Researcher: The target is RelE, a bacterial addiction module toxin.
Target sequence: MEFIETPTFTRLILELLTDDEYRELQNLLIEDPERGEIIKGGGGIRKVRYALPGRGKSGGIRVIYYLVAKESQILMLLAYPKSRKDNLTDRETAILRSIVKEL
Starting nanobody, numbered sequentially along the chain as shown: EVQLQASGGGLVQPGGSLRLSCAASGIISDINVMSWYRQAPGKQREVVATINYLGVTEYQDSVEGRFTISRDMAKNTVYLQMNSLKPEDTAVYFCNALVRRGTVQEYWGQGTQVTVSS

This is the structural model for those sequences.
Amino acid sequence: MEFIETPTFTRLILELLTDDEYRELQNLLIEDPERGEIIKGGGGIRKVRYALPGRGKSGGIRVIYYLVAKESQILMLLAYPKSRKDNLTDRETAILRSIVKEL
Amino acid sequence: EVQLQASGGGLVQPGGSLRLSCAASGIISDINVMSWYRQAPGKQREVVATINYLGVTEYQDSVEGRFTISRDMAKNTVYLQMNSLKPEDTAVYFCNALVRRGTVQEYWGQGTQVTVSS
């Protein structure tokens, strides 16, 4: 399983997780690539929640990704803390859908 | 401490080319992002091109197809090849690194002037 990140995603994940926490998230997705819920209208993008032990009740992030099953690849698209955003807007969803349709 | 040294700016005619270099010294984390920004007089600094530790790039729409960001991992250096330069590209160009040293850290190089004029 190969993880592909945009520079935008890399910048976001640097601010949200340590390297060890990010590896743990990657391992969860390796074990179950379909763990994240399909986002309606997103053309197959998924949202997974990652809880961070020891960060209290505001210590969770959401990660948006796309599974390219034929290539055994996971495209990491977006990450944000739960406290900042609950759901993507329709505009954000449409932008991400357009990105993954070109794959 | 990470230090970024940018170079390669200059005066060039429209349609010409320049290559900027940004040498990074110090310890760079495995996960990192390096970028070129530019700032024209009276305007806000804007990102031009970005490359992550995986070699994946992103470009501002106005430079896509004309500019290429690349990196040499052995030399710890990032380049911006600028082709088909336009007067609108005139700006001070800055390199930027986002790395992890304990917490996330952002470093800026000193600017290098690019002037595109006939």
């Amino acid at each position: 399983m190969e993880f592909i990140e945009t520079p935008t995603f890399t910048r976001l994940i640097l601010e949200l997780l340590t390297d060890d926490e990010y590896r743990e998230l990657q391992n969860l997705l390796i074990e179950d690539p379909e763990r994240g819920e399909i986002i309606k209208g997103g053309g197959g993008i998924r949202k997974v929640r990652y809880a961070l032990p020891g960060r209290g009740k505001s210590g969770g992030i959401r990660v948006i990704y796309y599974l390219v099953a034929k290539e055994s690849q996971i495209l990491m698209l977006l990450a944000y803390p739960k406290s900042r955003k609950d759901n993507l807007t329709d505009r954000e969803t449409a932008i991400l859908r357009s990105i993954v349709k070109e794959l | 401490e990470v230090q970024l040294q940018a170079s390669g700016g200059g005066l060039v005619q429209p349609g010409g080319s320049l290559r900027l270099s940004c040498a990074a010294s110090g310890i760079i984390s495995d996960i990192n992002v390096m970028s070129w920004y530019r700032q024209a007089p009276g305007k806000q600094r804007e990102v031009v091109a970005t490359i992550n530790y995986l070699g994946v790039t992103e470009y501002q729409d106005s430079v896509e197809g004309r500019f290429t960001i690349s990196r040499d991992m052995a030399k710890n250096t990032v380049y911006l090849q600028m082709n088909s330069l336009k007067p609108e590209d005139t700006a001070v160009y800055f390199c930027n690194a986002l790395v992890r040293r304990g917490t996330v850290q952002e470093y800026w190089g000193q600017g290098t002037q690019v002037t595109v004029s006939s």
Structures and binding effects here are all computed by models, not measured.

Researcher: Evaluate the effect of Y53L plus R100S on the affinity of the binder for the target. In the parent, Y53 in CDR2 hydrogen-bonds to the target's E5 and packs against E5 and T10. R100 in CDR3 hydrogen-bonds to the backbone of the target's L14 and L17, packs on L14 and T18, and forms a salt bridge with D19.

Modeller: Affinity is predicted to decrease, by a large margin, so the parent stays. The model finds no dependable placement for either new side chain. Probably the loss of arginine's charge opposite D19 and of tyrosine's hydroxyl near E5 both matter, but the pair can't be separated.

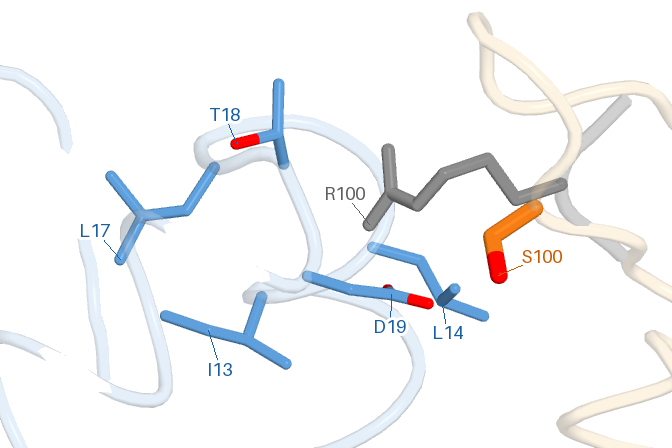
R100S laid onto the earlier design's pose, near target residues L14, L17, T18 and D19, with the old side chain gray, the new one orange and the target blue. Throughout, dashed lines are the polar contacts of just the one model drawn; the text follows the consensus of the predictions, so the two can differ.

Researcher: In a hypothetical where the parent acquires E58Q and R100L, which direction would binding move? E58, in CDR2, packs on the target's P7 and hydrogen-bonds to T8, both side chain and backbone. R100 has the contacts just described.

Modeller: Downward, most likely, and far down. The parent is unchanged. Neither replacement settles into a trustworthy position. Leucine can't offer D19 a positive charge, which may be the larger problem, though glutamine's share is unknown.

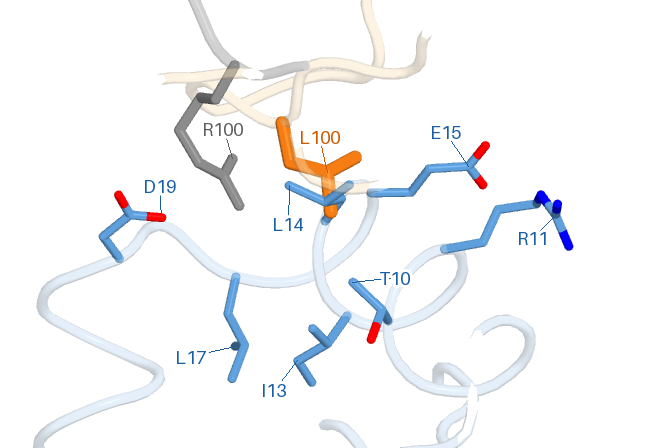
R100L laid onto the earlier design's pose, near target residues R11, L14, L17 and D19.

Researcher: I'm worried E58H with R100L might wreck binding. Should I be? The same two parent residues are involved: E58 at P7 and T8, R100 at L14, L17, T18 and D19.

Modeller: Yes, binding is predicted to worsen greatly, and this design is dropped too. Again no reliable contacts emerge. R100L is common to both failures, so the likeliest inference is still the lost charge. Position 58 remains untested on its own.

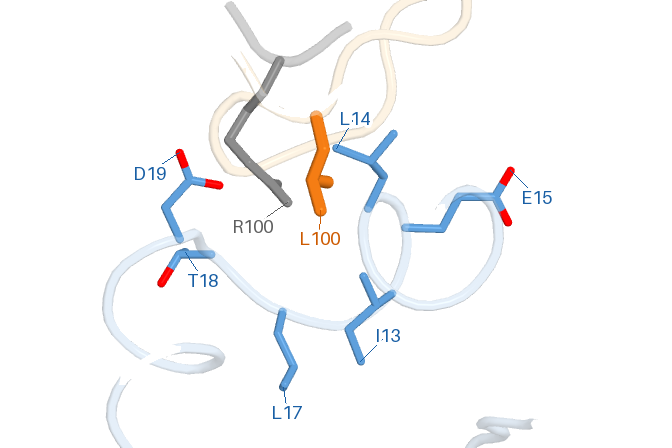
R100L laid onto the earlier design's pose, near target residues L14, L17, T18 and D19.

Researcher: Is R100Y together with V104Y a neutral change as far as binding goes? V104, also in CDR3, packs on the target's L14 and E15, close to where R100 works.

Modeller: No, it's predicted to be strongly detrimental, and the parent holds. The modelled interface becomes too uncertain to read contacts from. Tyrosine is polar but carries no positive charge for D19, and a second bulky ring at 104 may crowd the loop.

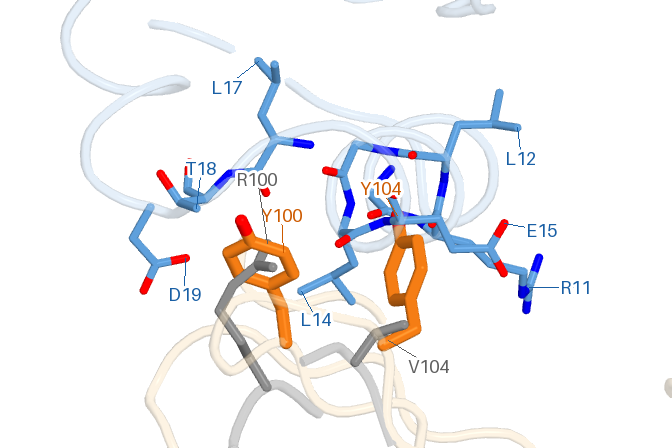
R100Y and V104Y laid onto the earlier design's pose, near target residues L14, E15, L17 and D19.

Researcher: True or false: Y53F makes the binder a weaker binder of the target. Here Y53 is replaced alone, with its hydrogen bond to the target's E5 and its packing on E5 and T10.

Modeller: True, it is predicted to become much weaker, so Y53 stays. No clear set of contacts replaces the old one. Phenylalanine keeps the ring and loses only the hydroxyl, which suggests that the polar group beside E5 matters.

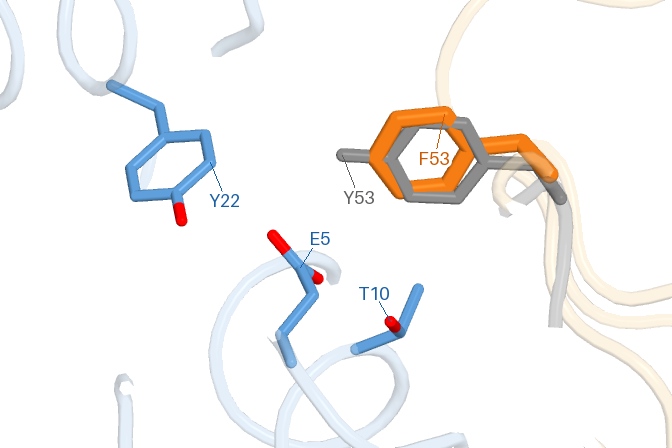
Y53F near target residues E5, T10 and Y22.

Researcher: Is the I31F, L98R design predicted to strengthen or weaken binding to the target? I31, in CDR1, packs on the target's L14. L98, in CDR3, packs on R11 and L14.

Modeller: Predicted to weaken it, plainly though less drastically than the designs so far. The parent is kept. F31 moves to the target's D19, Y22 and R23. R98 gains a salt bridge with E15 but sits near R11, and S35 loses its hydrogen bond to R11. Repulsion between the two arginines is a plausible cause, but I31F could contribute.

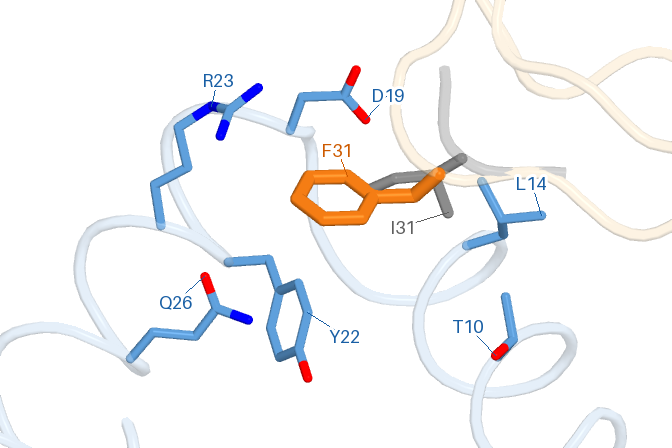
I31F near target residues L14, D19, Y22 and R23.

Researcher: Evaluate the effect of T50Y and R100Y on affinity. T50, in CDR2, packs on the target's P7; R100 still has its contacts with L14, L17, T18 and D19.

Modeller: Affinity is predicted to fall steeply, and neither replacement is carried forward. Neither tyrosine has a dependable modelled contact. R100Y again removes the charge facing D19, while the much larger side chain at 50 may not fit where threonine did.

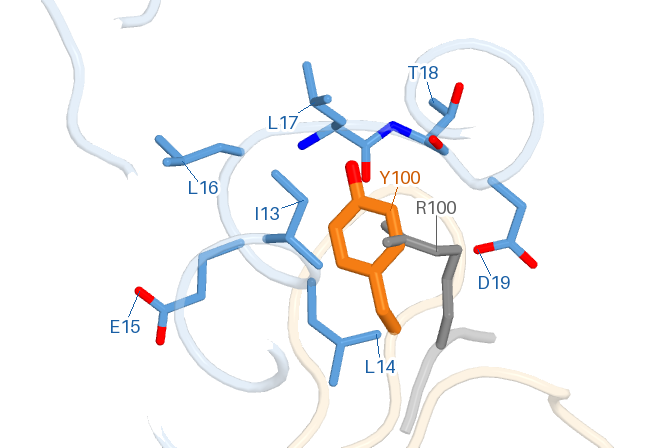
R100Y laid onto the earlier design's pose, near target residues L14, L17, T18 and D19.

Researcher: If the parent acquires Y53I, which direction would binding move? The residue being lost is the one that hydrogen-bonds to the target's E5 and packs on E5 and T10.

Modeller: Downward, most likely, and by a lot; the parent keeps Y53. The model gives no firm contacts for I53. Isoleucine has neither ring nor hydroxyl, so it probably can't satisfy the polar, acidic surroundings at E5.

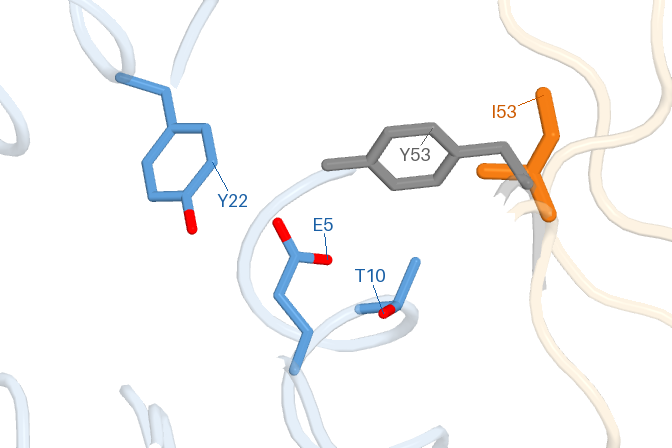
Y53I near target residues E5, T10 and Y22.

Researcher: I'm worried N52I might wreck binding. Should I be? N52, in CDR2, hydrogen-bonds to the backbone of the target's E5 and to T10, and packs on P7 and T10.

Modeller: Yes, binding is predicted to worsen severely, so N52 remains. No believable interface is left to describe. Isoleucine can't hydrogen-bond through its side chain, which likely leaves those polar partners unsatisfied.

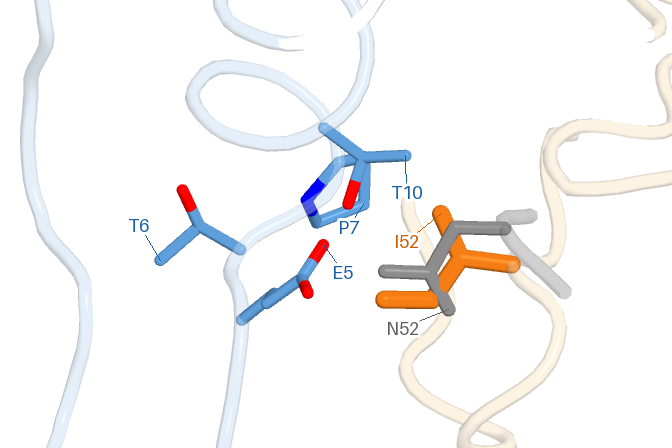
N52I near target residues E5, T6, P7 and T10.

Researcher: Is I31R a neutral change? I31 packs on the target's L14 and does nothing else there.

Modeller: No, it's predicted to be beneficial, and the I31R design becomes the new parent. R31 keeps the packing on L14, adds D19 and Y22, forms a salt bridge with D19 and hydrogen-bonds to the backbone of L17. In exchange, R100 gives up its salt bridge with D19, and V104 its packing on L14. The likely gain is a positive charge, on a long side chain, meeting an acidic residue.

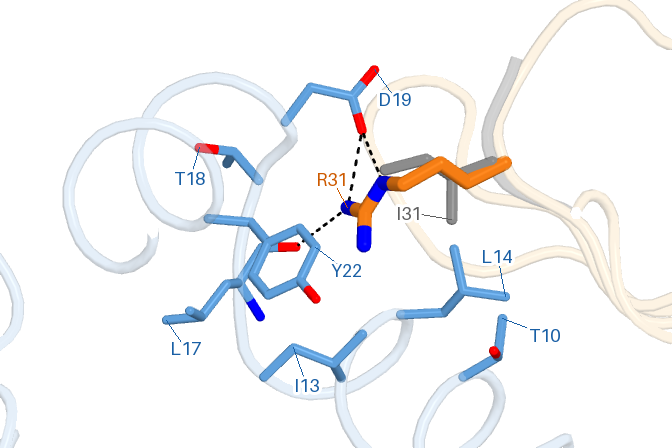
I31R near target residues L14, L17, D19 and Y22.

Researcher: True or false: V33I with N52S makes this new parent a weaker binder. V33, in CDR1, packs on the target's T10 and R11; N52 has its hydrogen bonds to E5 and T10.

Modeller: True, it is predicted to become far weaker, and the I31R parent stands. Neither residue keeps a contact the model can vouch for. Serine is polar but shorter than asparagine, so it may not reach the same partners; V33I could also share the blame.

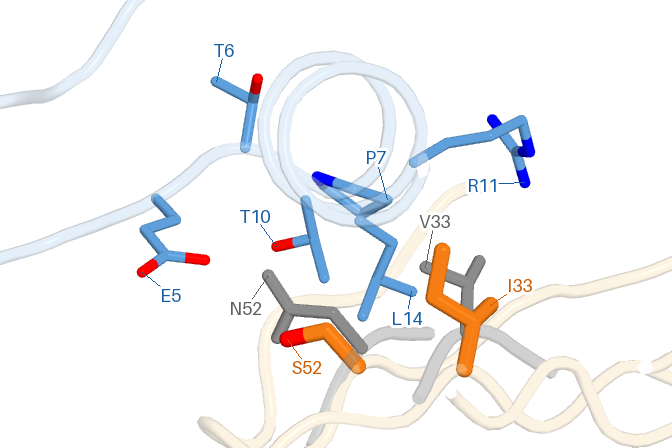
V33I and N52S near target residues E5, P7, T10 and R11.

Researcher: Is the L98F design predicted to strengthen or weaken binding? L98 packs on the target's R11 and L14.

Modeller: Neither; predicted binding stays about the same, so the parent isn't replaced. F98 keeps both contacts and adds E15, and the binder's E106 gains a salt bridge with R11. The contacts don't explain why those additions bring no gain.

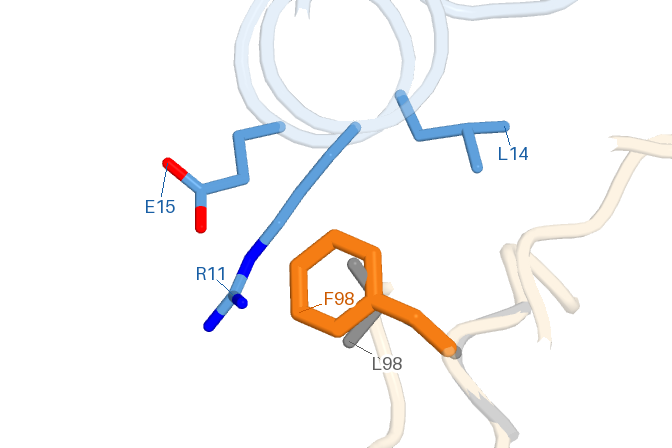
L98F near target residues R11, L14 and E15.

Researcher: Evaluate the effect of R101S on affinity. R101 is in CDR3 but has no lasting contact with the target.

Modeller: No discernible effect is predicted, and the parent is retained. S101 doesn't engage the target either, which probably explains the flat result.

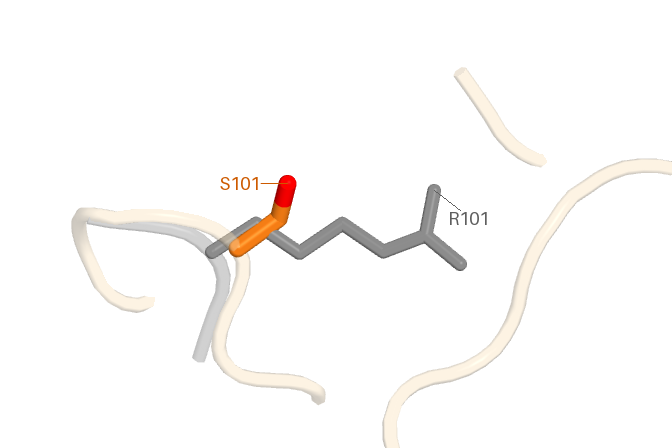
R101S, with no target residue close enough to be drawn.

Researcher: Suppose the parent acquires Y53A. Which way would binding move? Y53 still bonds to the target's E5 and packs on E5 and T10.

Modeller: Downward, most likely, and sharply; Y53 is kept. A53 makes no lasting contact with the target. Alanine is probably just too small, and it lacks the polar group as well.

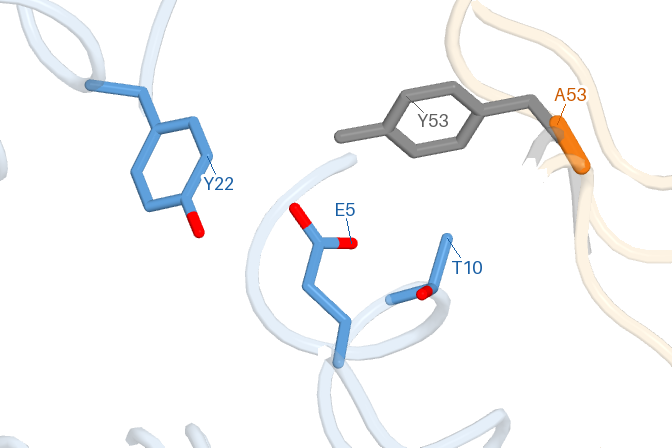
Y53A near target residues E5, T10 and Y22.

Researcher: I'm worried Y53H might wreck binding. Should I be? The same tyrosine contacts with E5 and T10 are at stake.

Modeller: No, it is predicted to leave binding about where it was, so the parent remains. H53 only grazes E5 and T10. Elsewhere, R31 picks up a salt bridge with E5 while losing its L17 hydrogen bond and D19 packing; R100 regains its salt bridge with D19, and V104 its packing on L14. Those gains may compensate for the weaker contact at 53.

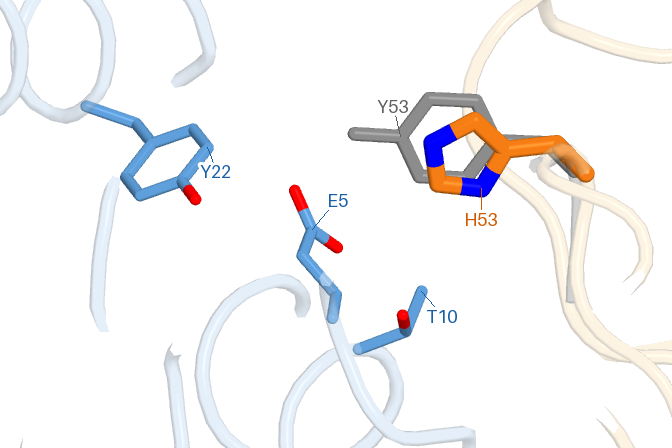
Y53H near target residues E5, T10 and Y22.

Researcher: Is L98F combined with V99Q neutral? L98 packs on the target's R11 and L14, while V99, next to it in CDR3, has no steady contact.

Modeller: No, it's predicted to be beneficial, and this design becomes the parent, carrying I31R, L98F and V99Q. F98 packs on R11, L14 and E15, Q99 lightly meets L14, and E106 forms a salt bridge with R11. R31 loses its hydrogen bond to L17. L98F alone is flat, so the gain belongs to the pair in this setting; the contacts don't show clearly what Q99 adds.

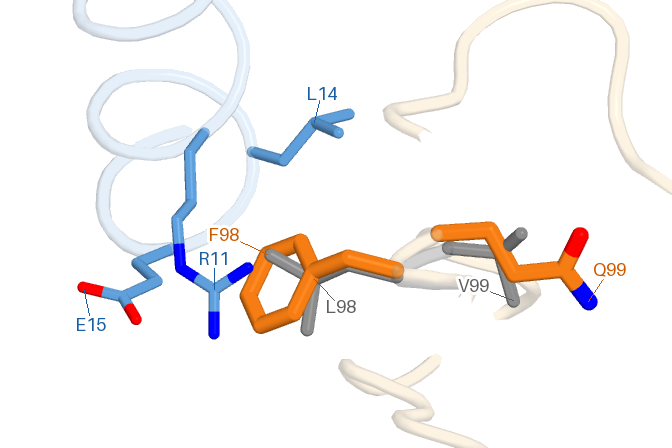
L98F and V99Q near target residues R11, L14 and E15.

Researcher: True or false: R100H with E106Q weakens the binder. In this parent, R100 hydrogen-bonds to the backbone of the target's L14 and packs on L14, and E106 has its salt bridge with R11.

Modeller: True, it is predicted to become much weaker, and the parent stays. H100 still reaches L14 and also the backbone of L17, while Q106 keeps only a hydrogen bond to R11. Losing the negative charge opposite R11 may hurt, but the contacts don't fully account for so large a drop.

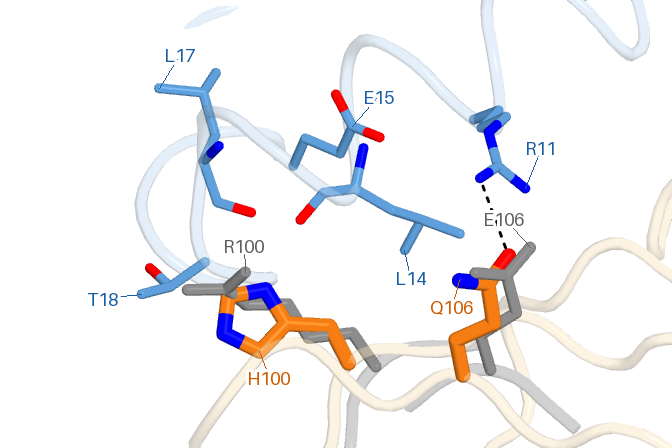
R100H and E106Q near target residues R11, L14, E15 and L17.

Researcher: Is the R31I design predicted to strengthen or weaken binding? R31 packs on the target's L14 and forms a salt bridge with D19.

Modeller: Predicted to weaken it, by a wide margin, so R31 is kept. I31 has no steady contact, and F98 loses its packing on L14 and E15. R100 regains the D19 salt bridge and V104 returns to L14, yet that apparently doesn't make up for the loss of R31.

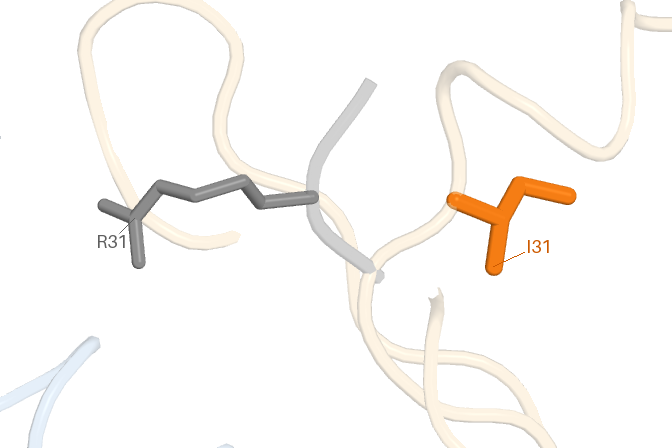
R31I, shown with the old binder laid onto the new pose and no target residue close enough to be drawn.

Researcher: Which design is best overall?

Modeller: The parent with I31R, L98F and V99Q, predicted to bind far better than the starting design.
Final design: EVQLQASGGGLVQPGGSLRLSCAASGIISDRNVMSWYRQAPGKQREVVATINYLGVTEYQDSVEGRFTISRDMAKNTVYLQMNSLKPEDTAVYFCNAFQRRGTVQEYWGQGTQVTVSS

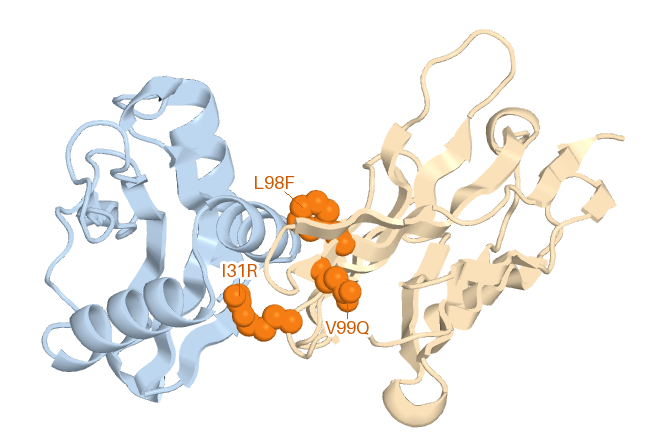
The whole final complex, with the target pale blue, the binder pale orange and the side chains that differ from the start as orange spheres.

Researcher: So what does this target want from a binder?

Modeller: The predictions favor matching its charges. Near D19, position 31 wants arginine: isoleucine is worse in both directions of the swap. Position 100 also appears to want arginine; serine, leucine, tyrosine and histidine all fail there, though always alongside another replacement. E106 suits R11, but its loss is tested only with R100H.

Around E5 and T10, the predictions favor polar side chains of the right size. At 53, tyrosine is the safe choice and histidine is tolerated once R31 is present, while phenylalanine, isoleucine and alanine fail. At 52, asparagine is favored: isoleucine fails alone, and serine fails alongside V33I. E58 and T50 are best left alone, with less certainty, since their replacements always come with a change at 100.

Against R11, L14 and E15, position 98 favors a hydrophobic side chain, with phenylalanine helping when Q99 accompanies it. Arginine there looks risky beside R11, though it is tested only with I31F. Position 101 makes no contact and seems free to vary.